# Mutating a minibinder against a Corynebacterium DUF5318 protein

The target is a DUF5318 family protein from an unclassified Corynebacterium.

Target sequence: MSRSRVTVPLLPELLSDRARRALEIHHVGHDVGRARVLRQLRMGELRRRDICDAKPHLLHSADVLGDAVAGACPVCGRHRLRMIRWIHGVVLGEKSGTARNVREIRSVVDTFLDDADASADSQEMSIHTVEVCLGCKWNYLLAEDILRVQQ

Starting binder sequence: SKKEKWRELYRVFFKVHKEYKRKNPGATVHKAFSVAMDFMAVVKEMGKKGEFDPEKLRKELLEVVKRN

Folding the sequences together gives this model.
Amino acid sequence: MSRSRVTVPLLPELLSDRARRALEIHHVGHDVGRARVLRQLRMGELRRRDICDAKPHLLHSADVLGDAVAGACPVCGRHRLRMIRWIHGVVLGEKSGTARNVREIRSVVDTFLDDADASADSQEMSIHTVEVCLGCKWNYLLAEDILRVQQ
Amino acid sequence: SKKEKWRELYRVFFKVHKEYKRKNPGATVHKAFSVAMDFMAVVKEMGKKGEFDPEKLRKELLEVVKRN
């Protein structure tokens, strides 16, 4: 089968030169947990209703803002996978907990750098990368990237 | 300011979610993510109503934890 995932850019590739120099990035990947969940589904140790539980807001955000991912959903086999990013951070205020498309990430991170101050909780933000199937509601947190201002 | 009010709500969010993960080290990645999504719904609803009440938020988030 020649279908392959559309390559989603790695986070450092999305950042400005300024951001790459100013930030320490800590990446937490969840590939092992994802594989385990999928194995449990195949083995009957989990039911689809226990994991295919994306809520309406997540589905809508993925539909409107998500990037299409090549390849079939690992659960239902449909070609309805989307990849979206969520930004989190106290410094982000109202923008925290919002979905962003790939084109917005550079601007969001540069604004974070502009807004960071001496307080400890303003020196960090995170970006969560989420996989969602619009067909069966499969959803999984693929990775967390914690961005911290370097000293 | 409105920005600082939102920041205060998210301080509560992160504190409660961090404590959830610390108290539930066996929670799966998916479960912790799902709890965070439920937390976000509560925070957004409170902020949309203009009800920037960190203590009320903390109680509501702890109720979400109890249900999960």

Every structure and binding effect described here is computed, and none has been measured.

## Round 1: V29H

Q: The binder's V29, in helix 2, rests against the target's H30, Y140 and L141. Is V29H likely to strengthen binding?

A: No, it is predicted to weaken it, so the starting design remains the parent sequence, the best so far and the one we mutate next. Histidine touches only the target's H30. A polar ring probably fits against Y140 and L141 less well than a compact hydrophobic side chain.

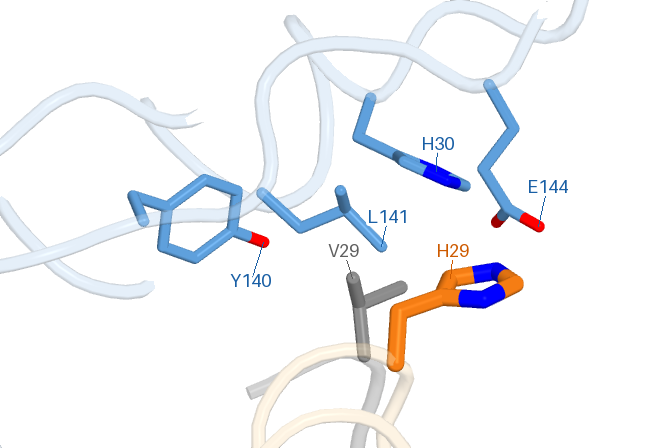
V29H beside target H30, Y140 and L141, with the old side chain gray, the new one orange and target residues blue. Only one of the repeated predictions is pictured each time, with dashes for its possible hydrogen bonds; the text follows the consensus of the predictions, so the two can differ.

## Round 2: R11Y

Q: In binder helix 1, R11 lies against target V90 and forms a salt bridge with D121. Should we consider R11Y a downgrade from the parent sequence?

A: Yes, a large predicted downgrade, and it is dropped. The variant cannot be placed reliably on the target, so its contacts are unknown. Tyrosine has no positive charge to offer D121, which may be the problem.

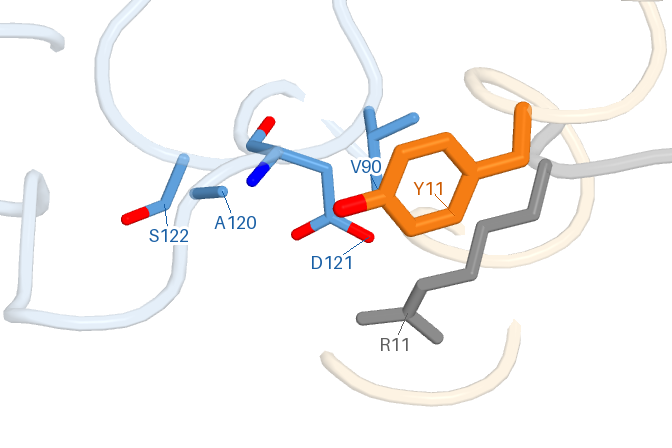
R11Y superimposed on the parent's pose, near target V90 and D121.

## Round 3: F33N

Q: The binder's F33, in helix 2, covers the target's hydrophobic L58, V130 and L141. Is F33N a good idea or a bad one for binding?

A: Neither, really. Predicted binding holds steady, and the parent sequence stays. Asparagine reaches only L141, and the contacts do not explain why losing that packing costs so little.

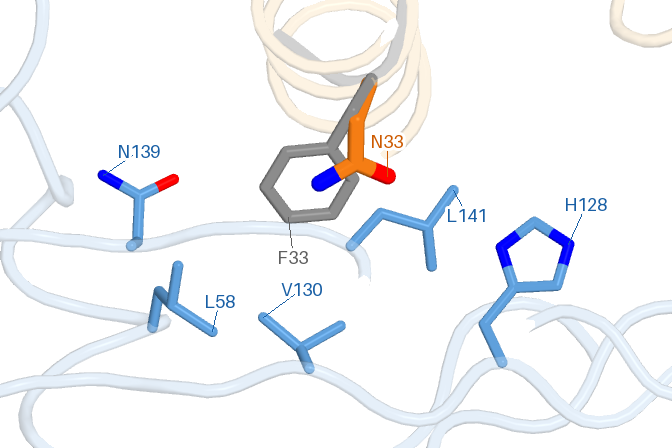
F33N with target L58, V130 and L141.

## Round 4: H30P

Q: The binder's own H30, in helix 2, nestles against target I51, N139 and Y140, hydrogen bonding to D53 and the N139 backbone. Is H30P likely to hurt the interaction?

A: Yes, it is expected to hurt badly, so histidine stays. Proline retains only the Y140 contact. Its side chain cannot make those hydrogen bonds, and its ring may also distort the local backbone.

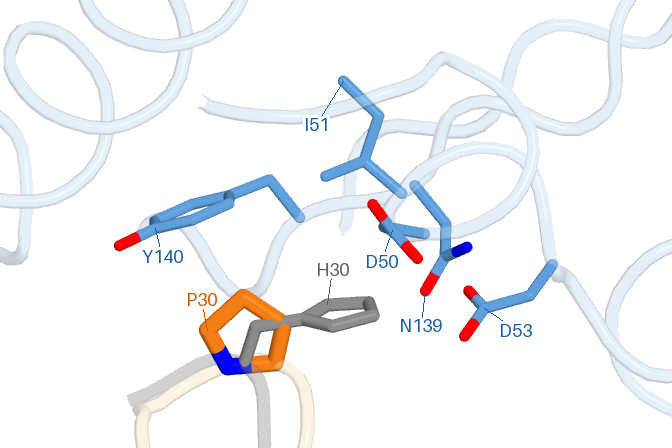
H30P with target I51, D53, N139 and Y140.

## Round 5: K3F and H30N

Q: Binder K3, in helix 1, forms a salt bridge with target D115, while binder H30 bonds to D53 and the N139 backbone. What do K3F and H30N together do to affinity?

A: They lower the predicted affinity, and neither is kept. F3 gives up the salt bridge and merely grazes target V91, L92 and G93. N30 touches Y140 and bonds to the N139 and L141 backbones, but loses I51 and D53. Elsewhere, binder R7 trades V91 for a salt bridge with target D117, and binder F33 leaves L58. Either mutation could be responsible.

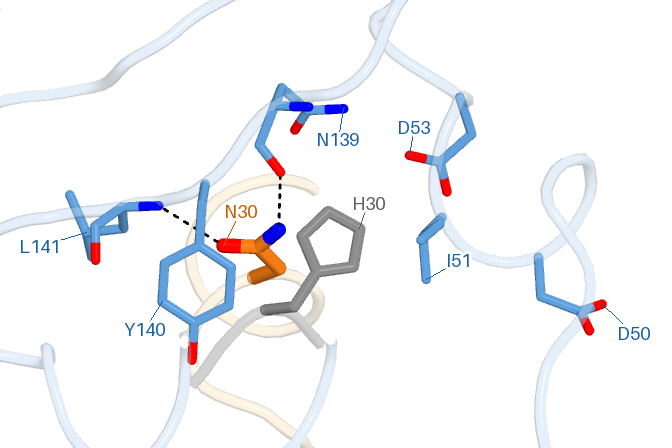
H30N with target D53, N139, Y140 and L141.

## Round 6: R7K and F33L

Q: Binder R7, in helix 1, leans on target V90 and V91 and bonds to the V91 backbone; binder F33 meets L58, V130 and L141. What happens to binding with R7K and F33L?

A: It is roughly unchanged in the prediction, and the parent sequence stands. K7 keeps the packing without the hydrogen bond, while L33 exchanges L58 for Y140. Both mutations preserve the general character of the side chain, which may explain the tolerance.

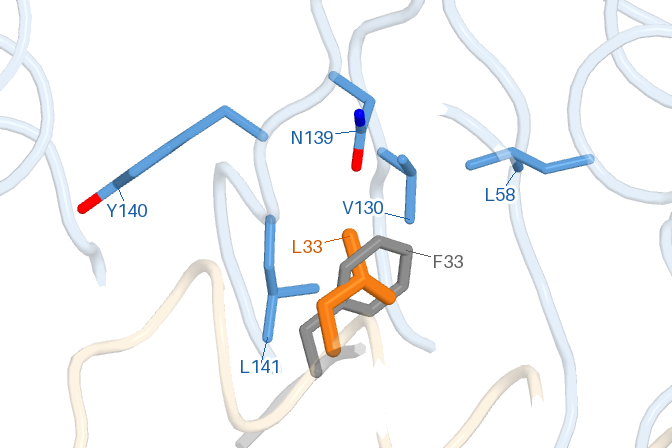
F33L with target L58, V130, Y140 and L141.

## Round 7: R11Q

Q: Recall that binder R11 touches target V90 and pairs its charge with D121. Is R11Q likely to strengthen binding?

A: No, modelled binding weakens, and arginine remains. Glutamine still touches V90 and hydrogen bonds to D121. This suggests that a neutral hydrogen bond cannot replace the salt bridge, in keeping with the tyrosine result.

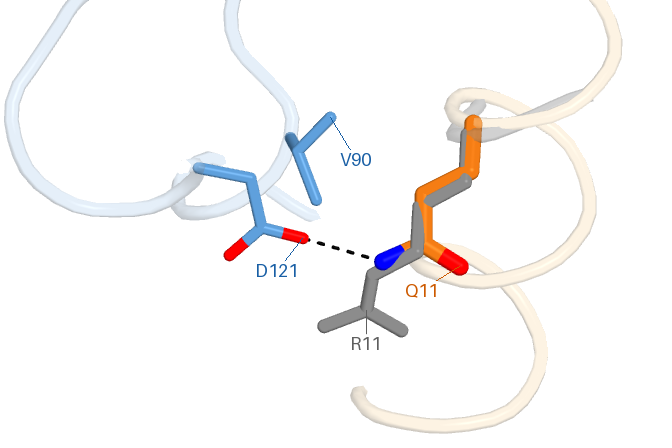
R11Q with target V90 and D121.

## Round 8: Y10F

Q: Binder Y10, in helix 1, sits against target S96 and hydrogen bonds to its backbone. Should Y10F count as a downgrade?

A: No, it is predicted to be a lateral move, and it is not adopted. Phenylalanine loses the bond but lies against G93 and S96. The hydroxyl appears dispensable when a ring still covers this target loop.

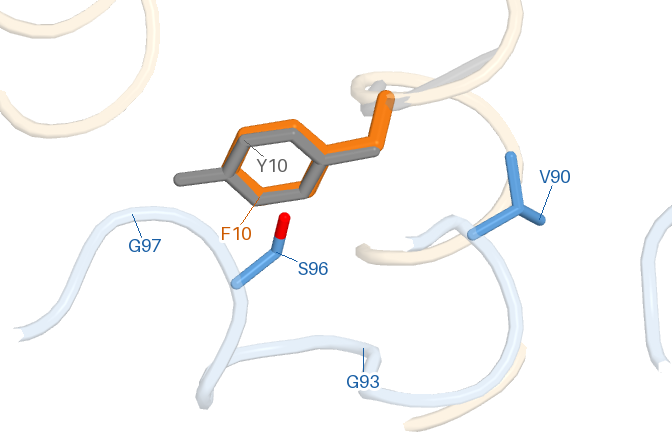
Y10F with target G93 and S96.

## Round 9: Y10K and F33Y

Q: Binder Y10 contacts target S96, and binder F33 faces L58, V130 and L141. Y10K with F33Y: good idea or bad?

A: Bad; predicted binding drops sharply, and both are discarded. No dependable bound arrangement emerges. Removing the ring at position 10 or burying a hydroxyl at 33 could each be costly, but this round cannot separate them.

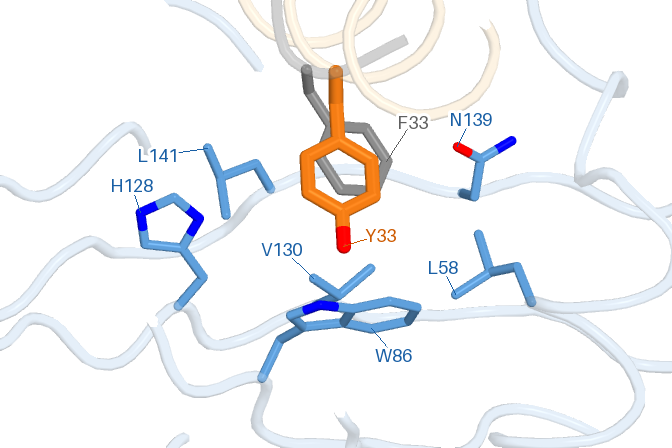
F33Y with target L58, W86, H128, V130 and L141.

## Round 10: W6N

Q: Binder W6, in helix 1, lies over the target loop at G93 and E94. Would you expect W6N to hurt the interaction?

A: Yes, the computed loss is large, so tryptophan stays. N6 touches the same residues, and binder K2 even gains a salt bridge with E94, so the contacts alone do not explain it. Perhaps a broad ring buries surface that a small amide cannot.

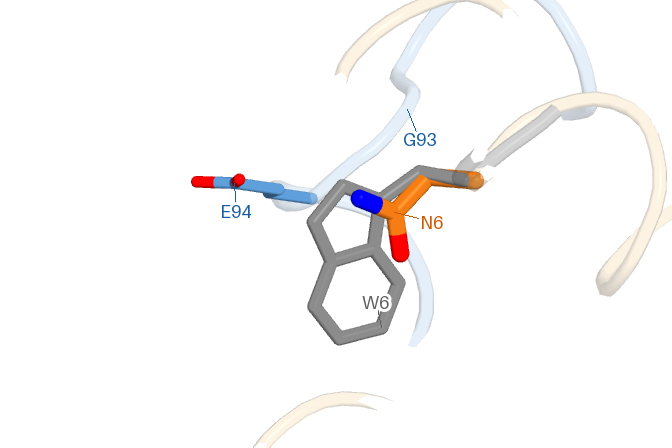
W6N with target G93 and E94.

## Round 11: R11Y and F33L

Q: Binder R11 engages target V90 and D121, and binder F33 engages L58, V130 and L141. What does combining R11Y with F33L do to affinity?

A: It greatly lowers the expected affinity, and the parent sequence is retained. The variant has no trustworthy position on the target. R11Y is the likely cause, since it did the same alone and F33L was tolerated alongside R7K.

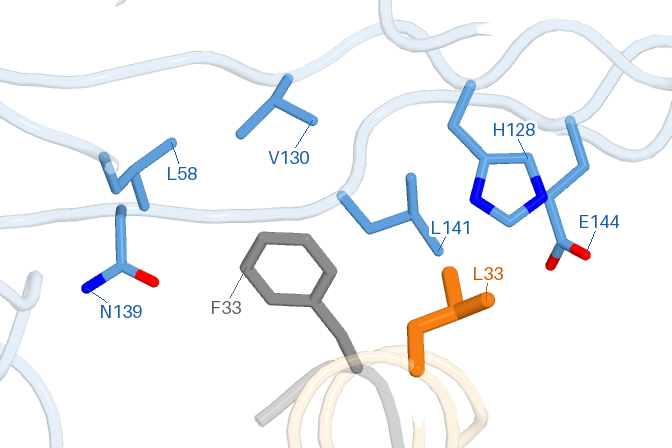
F33L, with the variant overlaid on the parent's pose, near target L58, V130 and L141.

## Round 12: F33A and D38I

Q: In binder helix 2, F33 covers target L58, V130 and L141, and D38 forms a salt bridge with target K55. What happens if we go with F33A and D38I?

A: Predicted binding gets much weaker, and neither carries forward. The modelled complex is too uncertain to read contacts from. Because position 33 tolerated asparagine, suspicion falls on removing the charge opposite K55, although D38I is not tested alone.

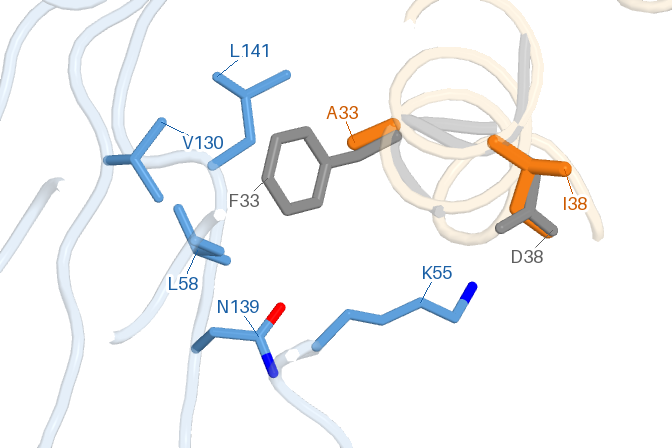
F33A and D38I overlaid on the parent's pose, near target K55, L58, V130 and L141.

## Round 13: R11K and M40F

Q: Binder R11 pairs with target D121, while M40, in helix 2, fits against target W86, H88 and G97. Are R11K and M40F likely to strengthen binding?

A: No, they are predicted to weaken it, and both are set aside. K11 touches V90 and D121 without forming the salt bridge, and F40 keeps methionine's partners. Lysine may lack arginine's reach, or the rigid ring may fit less comfortably than methionine.

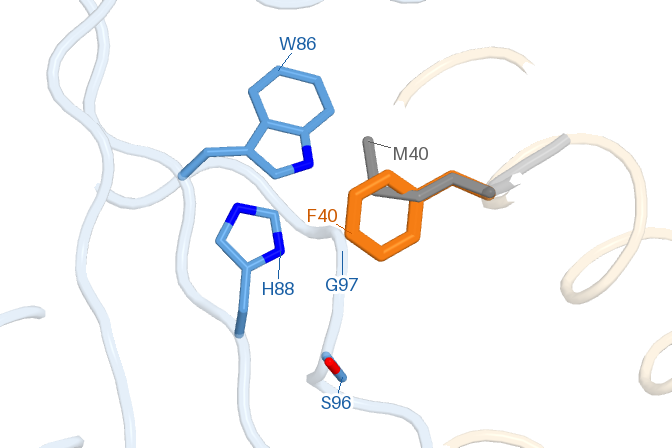
M40F with target W86, H88 and G97.

## Round 14: Y10W and F33W

Q: Binder Y10 bonds to the target's S96 backbone, and binder F33 rests on L58, V130 and L141. Is Y10W with F33W a downgrade from the parent sequence?

A: No, it is a predicted upgrade and becomes the new parent sequence. W10 spreads across target H88, V90, G93 and S96 and bonds to the G93 backbone. W33 keeps V130 and L141, leaves L58, and reaches W86 and H128.

Elsewhere, binder R7 gains a salt bridge with target D117, binder F13 meets H88, and binder K44 shifts its backbone bonding from E94 and S96 to G97. The larger rings probably fill the interface more completely, though neither can be credited alone.

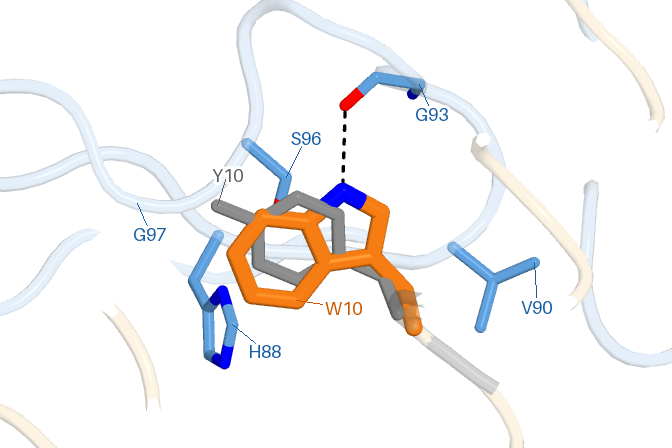
Y10W with target H88, V90, G93 and S96.

## Round 15: W10H and M40S

Q: Binder W10 now spans target H88, V90, G93 and S96, and binder M40 meets W86, H88 and G97. Is W10H with M40S a good idea or a bad one?

A: Neither; computed binding holds steady, and the parent sequence is unchanged. H10 still touches G93 and S96 and keeps the G93 backbone bond, while S40 only brushes H88 and G97. A ring on the loop may preserve what matters, but the contacts leave the tolerance of so much lost packing unexplained.

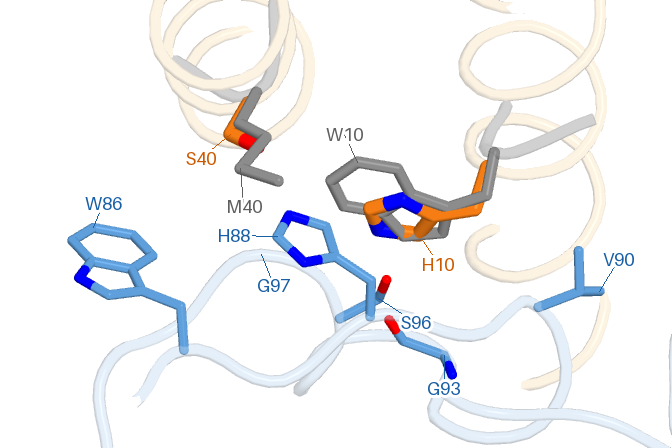
W10H and M40S with target W86, H88, G93, S96 and G97.

## Round 16: F14N

Q: Binder F14, in helix 1, presses against target H88, G89 and V90. Is F14N likely to hurt the interaction?

A: No, it is predicted to help, and N14 joins W10 and W33 in the parent sequence. Asparagine replaces the packing with a hydrogen bond to H88. Binder R11 and K44 gain packing against target D121 and G97 respectively, while binder R7 loses its V91 backbone bond. With W10 already covering H88 and V90, a small polar partner may suit the histidine better than another ring.

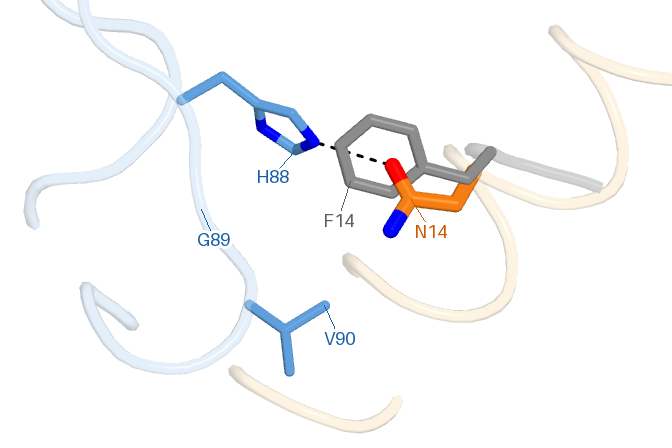
F14N with target H88, G89 and V90.

## Round 17: W6Y

Q: Binder W6 still covers target G93 and E94. What does W6Y do to affinity?

A: It leaves predicted affinity about the same, so W6 stays. Tyrosine covers the same residues. Set beside W6N, this suggests that the position needs a broad aromatic face, which either ring supplies.

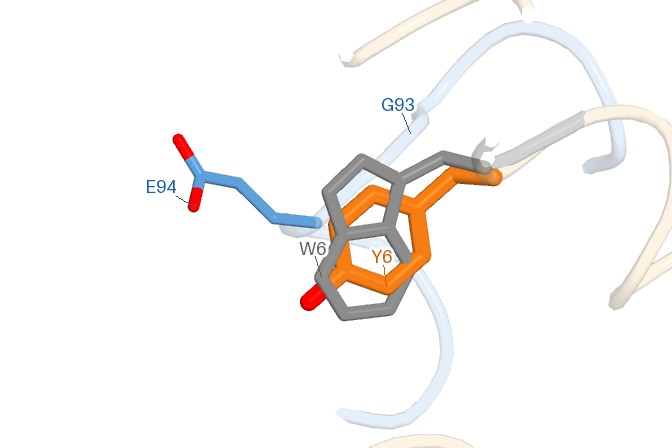
W6Y with target G93 and E94.

## Round 18: W10N and W33F

Q: Binder W10 touches target H88, V90, G93, S96 and now G97, and binder W33 touches W86, H128, V130 and L141. What happens to binding with W10N and W33F?

A: It is predicted to weaken, and neither is kept. N10 bonds to the V90 and G93 backbones but packs only against V90, and F33 loses W86. Reduced surface coverage is a plausible cause, with each mutation's share unknown.

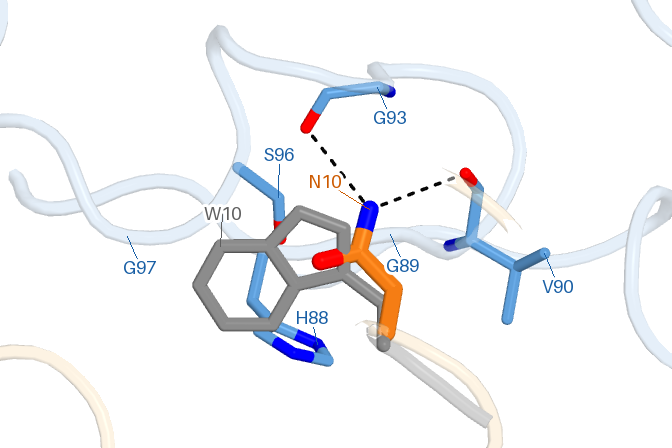
W10N with target H88, V90, G93, S96 and G97.

## The final design and what the target wants

The best design overall carries Y10W, F14N and F33W. It is predicted to bind far better than the start, with a confidently modelled interface.

Final sequence: SKKEKWRELWRVFNKVHKEYKRKNPGATVHKAWSVAMDFMAVVKEMGKKGEFDPEKLRKELLEVVKRN

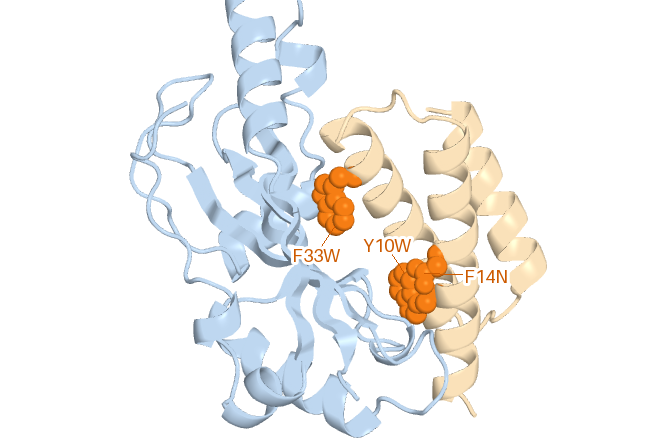
The final complex, with the target pale blue, the binder pale orange and the side chains changed by Y10W, F14N and F33W as orange spheres.

On binder helix 1, the predictions favor aromatic side chains at 6 and 10 over the target's G93 to S96 loop, and arginine at 11 opposite D121. With W10 and W33 present, they prefer asparagine at 14 to bond with target H88.

On helix 2, they favor valine at 29 against target Y140 and L141, and histidine at 30 to bond with D53 and N139. Position 33 is fairly tolerant, with tryptophan favored together with W10. Aspartate at 38, opposite target K55, seems worth keeping, though that evidence comes from a paired mutation.

The predictions argue against a small polar residue at 6, a neutral one at 11, histidine at 29 and proline at 30. Giving up the ring at 10 also looks risky, although it is only tried alongside changes at 33.